# Designing a nanobody against PqqD

Our target is PqqD, the pyrroloquinoline quinone biosynthesis peptide chaperone, from Cyanophyceae.

Here is its sequence: MIEEERVYYLDNLGFASGVRLHWSTARQQHWLLFPEGALFLNPTAVAILSICDGYRSFTAISQILSSQFCDVDINQVQNLLLQMLKRGLLINKTP

And here is our starting nanobody, numbered sequentially along the chain: EVQLVESGGGLVQAGGSLRLSCAASGFTVGSNTVGWYRQAPGKQRVVVASIDSSIGEYYSNSVKGRFTISRDNAKNTVYLQMNSLKPEDTAVYYCAKEEITTRGLRLSTFIYWGQGTQVTVSS

Computed backbone of the complex, before any changes:
């Protein structure tokens, strides 16, 4: 299997076109919906993705999460955001 | 050392159900991204579903609502419950472990594949 290696940056992350966060009343769960499929999100992922509005730095995201939750693991937040960028579900919204 | 062994494939009538199992060794399924992919004859291998402890469960649109991925950490095994099967679900199904390493903002990915199990859905 060919190894893929990319460098990402974590500022101004927002949802790519066609990607949206959806609350399912029937399932009592948040989904991230996109043209290829859907993600059933863990509560931690919902908290992080809900504040990705395209205008926040990674530092600002980290500060908001630390103000709302105890024992926020910044590496875990970074890894989630990197995975969303790898999947093309988040993009950098800066000009 | 990483090994993934699929089982549970077979021939089934449309509308039927199968449960695939992926027995893993060399890593813990509860701490890694593990997914199911499929490859129909003459087509590319595509992701069907995956499970990740930090994100949740992914499903492609073609299987959402019909397939459920799950794991049993005690048995170190990942399952794919396939309900309401259609002829277009006919494929070789592969279990895969996605190894993602990060060094700062640098992300590297390896994929470890099982050997696959055939699922055939007849009309």
């Amino acid at each position: 299997m060919i190894e893929e290696e990319r460098v990402y940056y974590l500022d101004n992350l927002g949802f790519a076109s066609g990607v949206r966060l959806h609350w399912s009343t029937a399932r009592q769960q948040h989904w991230l919906l996109f043209p290829e499929g859907a993600l059933f999100l863990n509560p931690t992922a919902v908290a992080i993705l809900s504040i990705c509005d395209g205008y926040r730095s990674f530092t600002a995201i980290s500060q908001i999460l630390s103000s709302q939750f105890c024992d926020v693991d910044i590496n875990q937040v970074q890894n989630l955001l990197l995975q969303m960028l790898k999947r093309g579900l988040l993009i950098n919204k800066t000009p | 050392e990483v090994q993934l062994v699929e089982s549970g494939g077979g021939l089934v009538q449309a509308g039927g159900s199968l449960r695939l199992s992926c027995a893993a060794s060399g890593f813990t399924v509860g701490s890694n991204t593990v997914g199911w992919y499929r490859q129909a004859p003459g087509k590319q291998r595509v992701v069907v579903a995956s499970i990740d402890s930090s994100i949740g469960e992914y499903y492609s649109n073609s299987v959402k609502g019909r397939f459920t991925i799950s794991r049993d950490n005690a048995k170190n095994t990942v399952y794919l419950q396939m309900n309401s099967l259609k002829p277009e679900d006919t494929a070789v199904y592969y279990c895969a472990k996605e190894e993602i390493t990060t060094r700062g903002l640098r992300l590297s990915t390896f994929i470890y594949w099982g050997q696959g199990t055939q699922v055939t859905v007849s009309s």

Every structure and binding outcome we discuss comes from a model, and none has been measured.

## Step 1: G56W

We begin with G56W in the binder's CDR2, and relative to the starting design, predicted binding is about the same. The glycine only grazes target F40 and N42, whereas tryptophan rests against target L39, Q83 and R87. But binder I55 gives up L39 and Q83, and binder S53 loses its backbone hydrogen bond to target N42. A few other contacts appear, so gains and losses may simply cancel. The starting design remains our running best.

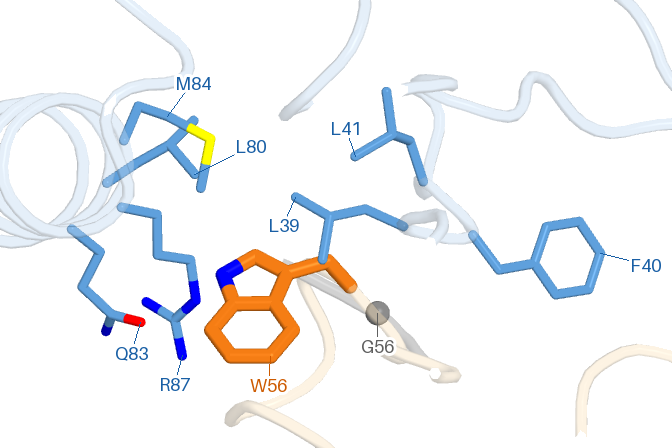
G56W near target L39, Q83 and R87, with the old side chain in gray, the new one in orange and target residues in blue. In every panel, a dashed line is a polar contact in that particular model; the description keeps to bonds found in a majority of the models.

## Step 2: I55A

Grafting I55A onto the running best greatly loosens its predicted grip. This CDR2 isoleucine nestles against target L39, Q83 and M84 while its backbone bonds to that of N42. With alanine, the model cannot place the binder reliably. Alanine could make the same backbone bond, so the likely problem is the missing hydrophobic bulk. We keep isoleucine.

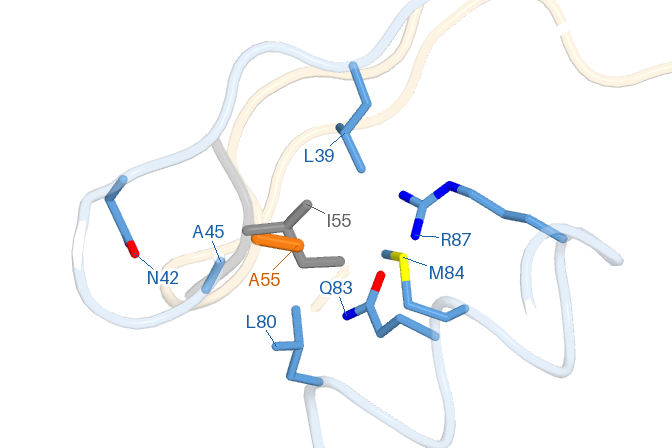
I55A among target L39, N42, Q83 and M84.

## Step 3: E57D and T109E

With E57D in CDR2 and T109E in CDR3, the binder is expected to bind less tightly. Both original residues pair with target strands through the backbone, E57 with F40 and T109 with E4, and T109 also leans on target K86. The variant's placement is too uncertain to read new contacts. A glutamate beside target E4 might be repelled, but we cannot separate the two mutations, and we keep neither.

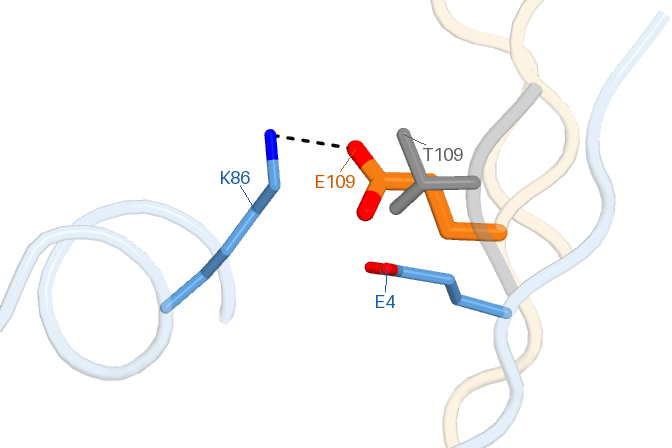
T109E beside target E4 and K86.

## Step 4: D52G

Next comes D52G in CDR2, and relative to the running best, computed binding is essentially unchanged. The aspartate only brushes target Q83. Glycine makes no lasting contact, and its neighbor S53 loses the backbone hydrogen bond to target N42. The aspartate seems dispensable, but removing it gains us nothing, so the running best stands.

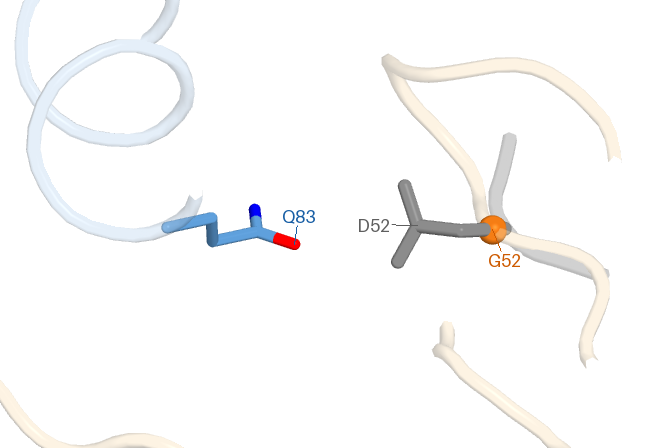
D52G with target Q83.

## Step 5: T33Q

Putting T33Q into CDR1 leaves the modelled grip about where it was. Threonine skims target Q83, and the longer glutamine skims both Q83 and R87. Neither really engages this helix, which may be why the exchange matters so little. We stay with threonine.

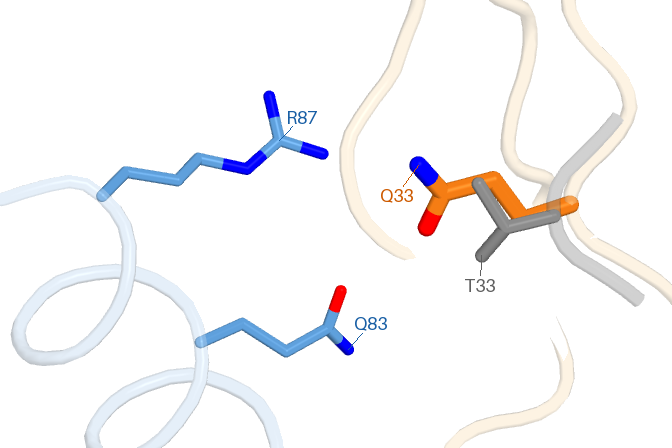
T33Q near target Q83 and R87.

## Step 6: G56H and Y59F

With G56H and Y59F, both in CDR2, the binder is expected to bind far less tightly. Beforehand, G56 lies lightly against target F40 and N42, while Y59 pairs with the backbone of target A38 and rests on F40. Afterward, we have no trustworthy arrangement to inspect. Position 56 has already accepted tryptophan, so size alone is a poor explanation. The histidine, the missing hydroxyl or their combination could be responsible, and we drop both mutations.

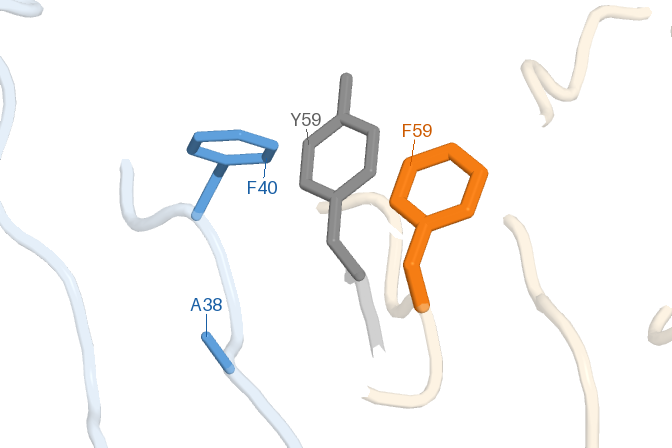
Y59F alongside target A38 and F40.

## Step 7: D52S

Now take D52S: relative to the running best, predicted binding improves greatly. This CDR2 position trades a faint contact with target Q83 for a faint one with N42, and binder Y58 stops touching target L39. Those contacts do not explain so large a gain. Nor does losing the charge suffice, since glycine does that too. Perhaps a small, neutral, polar side chain supports the loop's shape. We carry D52S forward.

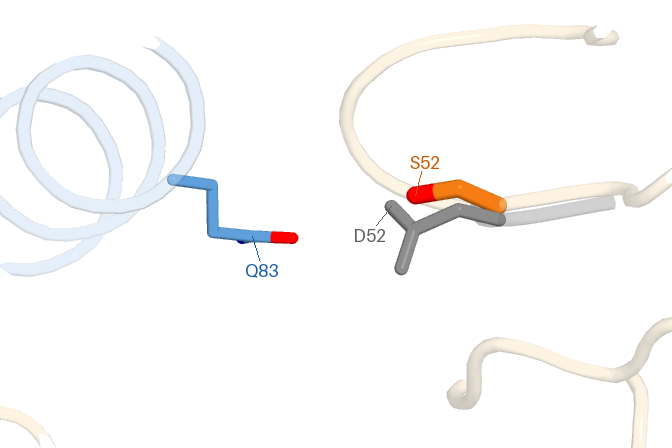
D52S with target Q83.

## Step 8: S108D

Grafting S108D onto the running best sharply weakens its computed hold. This CDR3 serine sits against target E3, and with aspartate the model finds no dependable binding arrangement. Notice that target E3, E4 and E5 form an acidic run. Another negative charge there plausibly brings repulsion, so we retain serine.

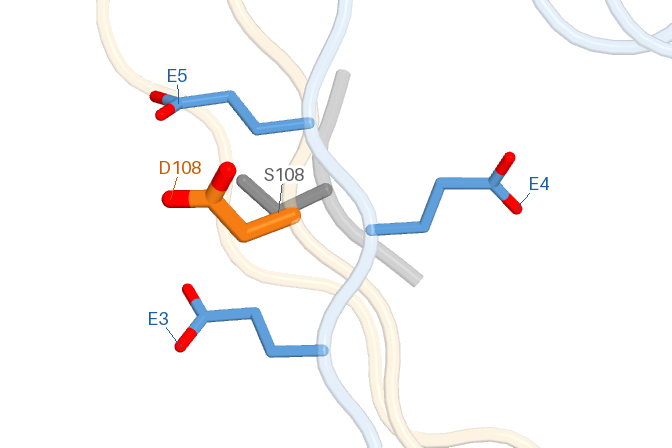
S108D near target E3, E4 and E5, with the variant laid onto the earlier design's pose.

## Step 9: L105I and R106Y

With L105I and R106Y in CDR3, we expect much weaker binding. Binder L105 pairs with the backbone of target Y8 and contacts Y8, L10 and Q78; isoleucine touches Y9 instead. Binder R106 lies along target E5 and V7, forming a salt bridge with E5; tyrosine keeps only V7. Binder L107 also loses target K86. The loop's fit along this strand appears disturbed, though we cannot apportion the blame. Neither mutation stays.

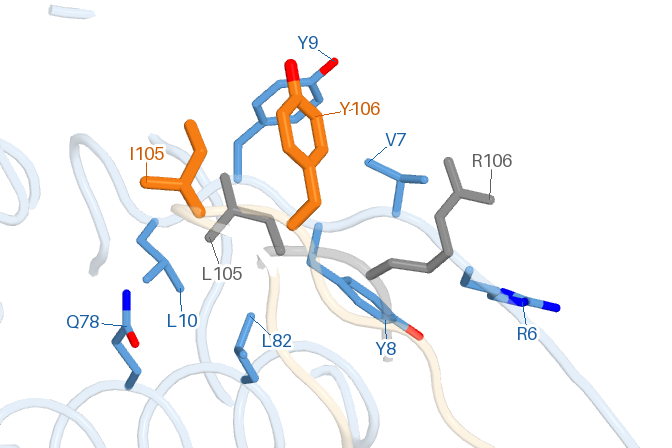
L105I and R106Y along target V7, Y8, Y9 and L10.

## Step 10: S54L and Y58F

We turn to S54L and Y58F in CDR2, and relative to the running best, modelled binding improves. S54 makes only glancing contacts, whereas leucine settles against Q76, N79 and L80 on the target helix. At binder position 58, phenylalanine keeps target F34 and G37 and adds E36. Binder L107 also gains target Q83. Better nonpolar packing is a reasonable reading, but the credit belongs to the pair, and we carry both forward.

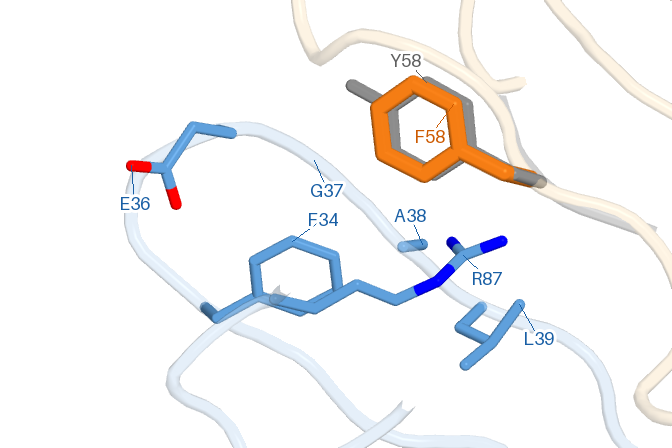
Y58F beside target F34, E36 and G37.

## Step 11: I111H

Adding I111H to the running best strengthens its predicted grip. The CDR3 isoleucine hardly reaches target I2. Histidine lies against target E3 and hydrogen-bonds to it through both backbone and side chain. Nearby, binder T109 gains a backbone pairing with E3, and binder S108 meets I2. A hydrogen-bond donor seems well suited to this acidic stretch, and I111H joins the running best.

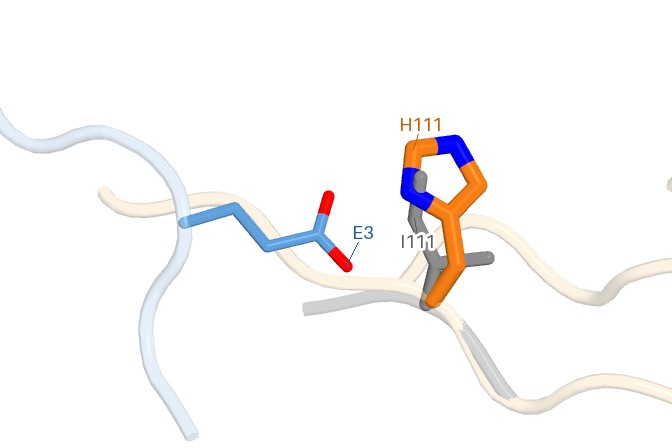
I111H next to target E3.

## Step 12: H111Y

With H111Y, the binder is expected to hold less tightly. Tyrosine still touches target E3, but histidine's hydrogen bonds disappear. Elsewhere, binder I55 loses target M84, and binder L107 and T109 both lose target K86. An aromatic ring alone is apparently insufficient, perhaps because tyrosine puts its donor in a different place. We keep histidine.

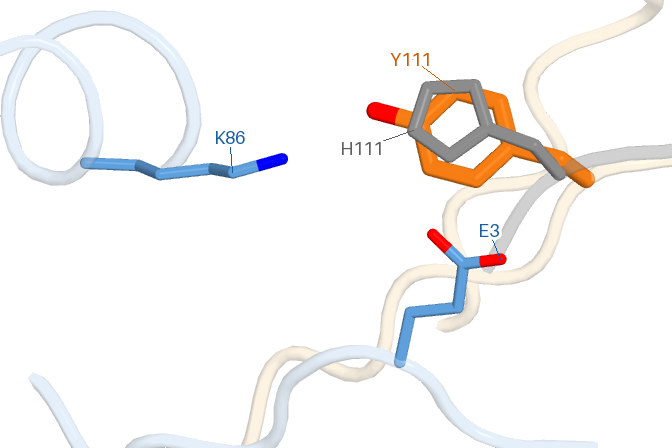
H111Y with target E3 and K86.

## Step 13: T102Q and R106Y

Consider T102Q with R106Y, both in CDR3: relative to the running best, predicted binding deteriorates badly. T102 hydrogen-bonds to target N79 and touches L82, while glutamine bonds to Q78 and touches L10. Tyrosine at 106 contacts target V7 and Y9 but forfeits the E5 salt bridge. Binder G104 and L105 lose their backbone bonds to target Q78 and Y8, respectively. R106Y features in step 9 too, which makes it a suspect without isolating it. We discard the pair.

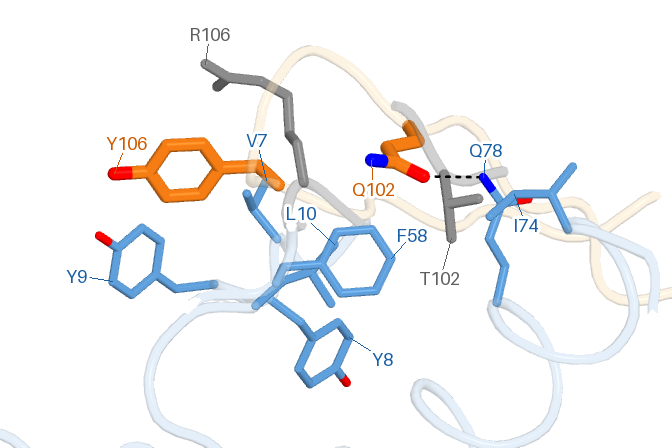
R106Y and T102Q near target V7, Y9, L10 and Q78, with the old binder laid onto the new pose.

## Step 14: R106G

Grafting R106G onto the running best greatly loosens its modelled grip. Here position 106 changes alone. The salt bridge to target E5 vanishes, glycine merely grazes V7 and Y8, and binder F58 loses target E36. We probably pay for both the charge and the packing, and glycine may also make this stretch of CDR3 too flexible. Arginine stays.

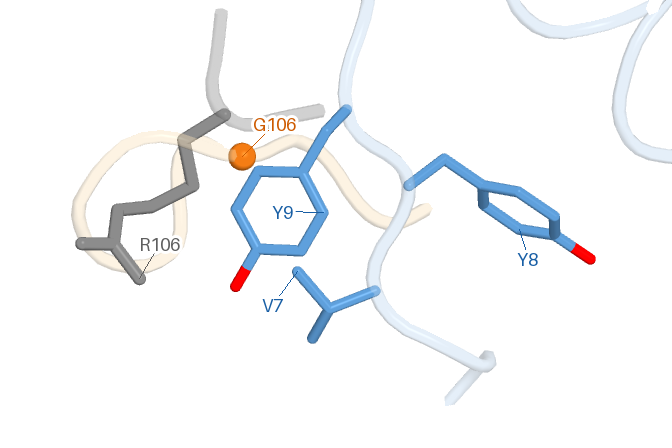
R106G near target V7, Y8 and Y9, with the old binder laid onto the new pose.

## Step 15: F58Y and H111L

With F58Y and H111L, we expect weaker binding. The restored tyrosine keeps target F34 and G37, and swaps packing against E36 for a hydrogen bond to its backbone. Leucine at 111 retains the contact and backbone bond with target E3, but its side chain cannot hydrogen-bond, and binder F110 loses E3. This fits a preference for histidine at 111, although F58Y may contribute. We adopt neither.

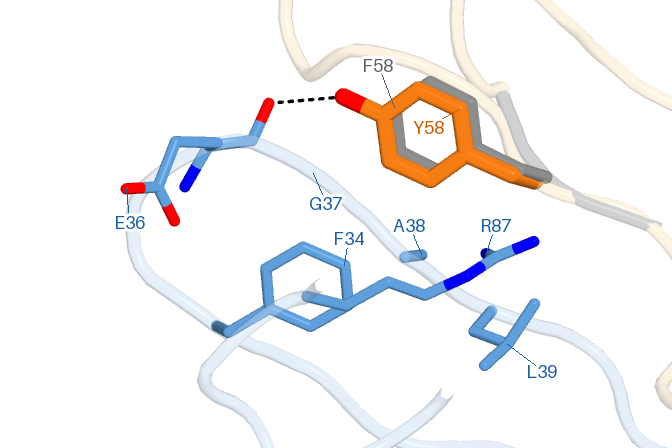
F58Y beside target F34, E36 and G37.

## Step 16: L105K

For L105K, computed binding declines relative to the running best. Lysine preserves the backbone pairing and contact with target Y8, but gives up leucine's contacts with L10 and Q78. Binder L107 also loses target K86. This partly hydrophobic patch probably suits leucine better than a flexible, charged side chain, so we leave leucine in place.

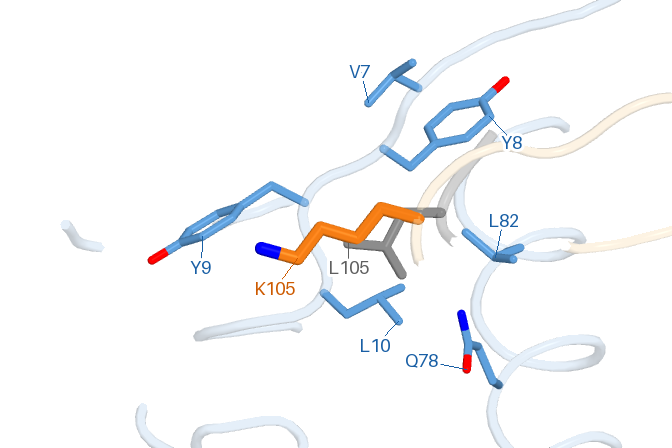
L105K among target Y8, L10 and Q78.

## Step 17: R106H

Introducing R106H loosens the predicted grip. Histidine still rests on target V7 but no longer engages E5, and binder S108 loses its own hydrogen bond to E5. Histidine is shorter than arginine and mostly neutral. Like tyrosine and glycine, it lacks the salt bridge, which suggests that reach and positive charge both matter here. We keep arginine.

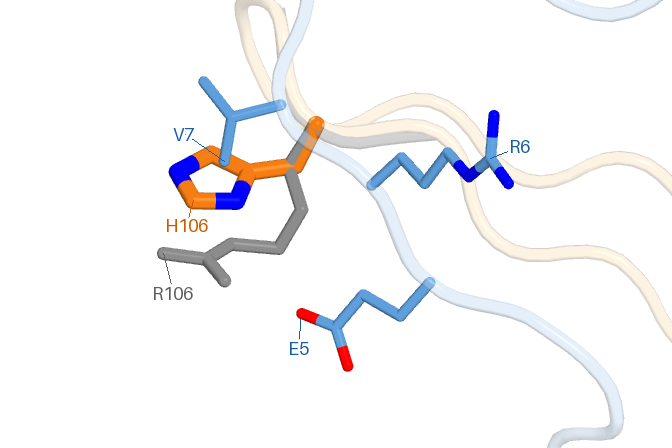
R106H along target E5, R6 and V7.

## Step 18: T102Q

With T102Q alone, the binder is expected to bind about as tightly. Glutamine preserves the hydrogen bond to target N79 and the contact with L82. It adds a bond to target Q78 just as binder G104 loses one, apparently an even trade. The large loss in step 13 therefore points to R106Y, alone or in combination. The running best keeps threonine.

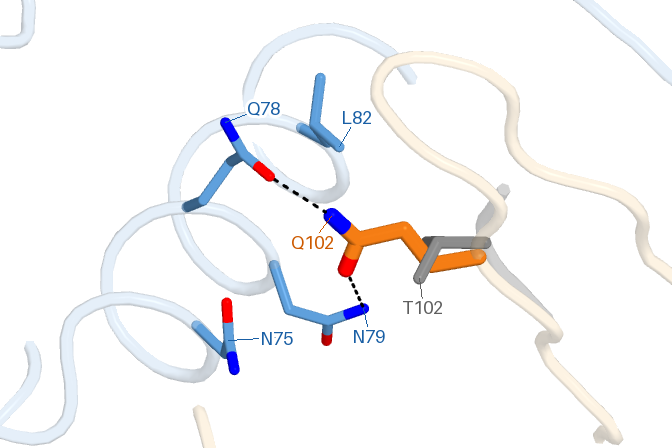
T102Q beside target Q78, N79 and L82.

## What this target wants from a binder

Our best design overall is the one from step 11, carrying D52S, S54L, Y58F and I111H. It is predicted to bind far better than the start, and its interface is modelled with confidence.

Here is its sequence: EVQLVESGGGLVQAGGSLRLSCAASGFTVGSNTVGWYRQAPGKQRVVVASISSLIGEFYSNSVKGRFTISRDNAKNTVYLQMNSLKPEDTAVYYCAKEEITTRGLRLSTFHYWGQGTQVTVSS

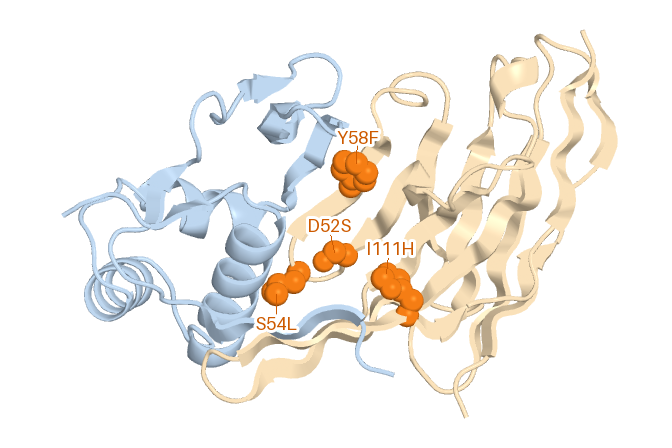
The whole final complex, with the target in pale blue, the binder in pale orange and side chains that differ from the start as orange spheres.

So what do we take away? The predictions favor a binder that pairs its backbone with two target strands and covers the helix around target Q83. In CDR2, binder I55, E57 and Y59 pair with target N42, F40 and A38. Here the favored side chains are a bulky hydrophobic isoleucine at 55, leucine at 54 together with phenylalanine at 58, and serine at 52, whose benefit the contacts leave unexplained.

In CDR3, binder L105, L107 and T109 pair with the target strand from E3 to Y8. The predictions favor leucine at 105 against target Y8 and L10, a long, positive arginine at 106 for target E5, and a hydrogen-bonding histidine at 111 for target E3. Binder E98 adds a salt bridge to target K86, though we have not varied it, and binder positions 33 and 102 accept either threonine or glutamine.

The same predictions advise against shrinking binder I55, putting lysine at 105, giving up the salt bridge at 106, or placing a negative charge at 108, beside the target's run of glutamates.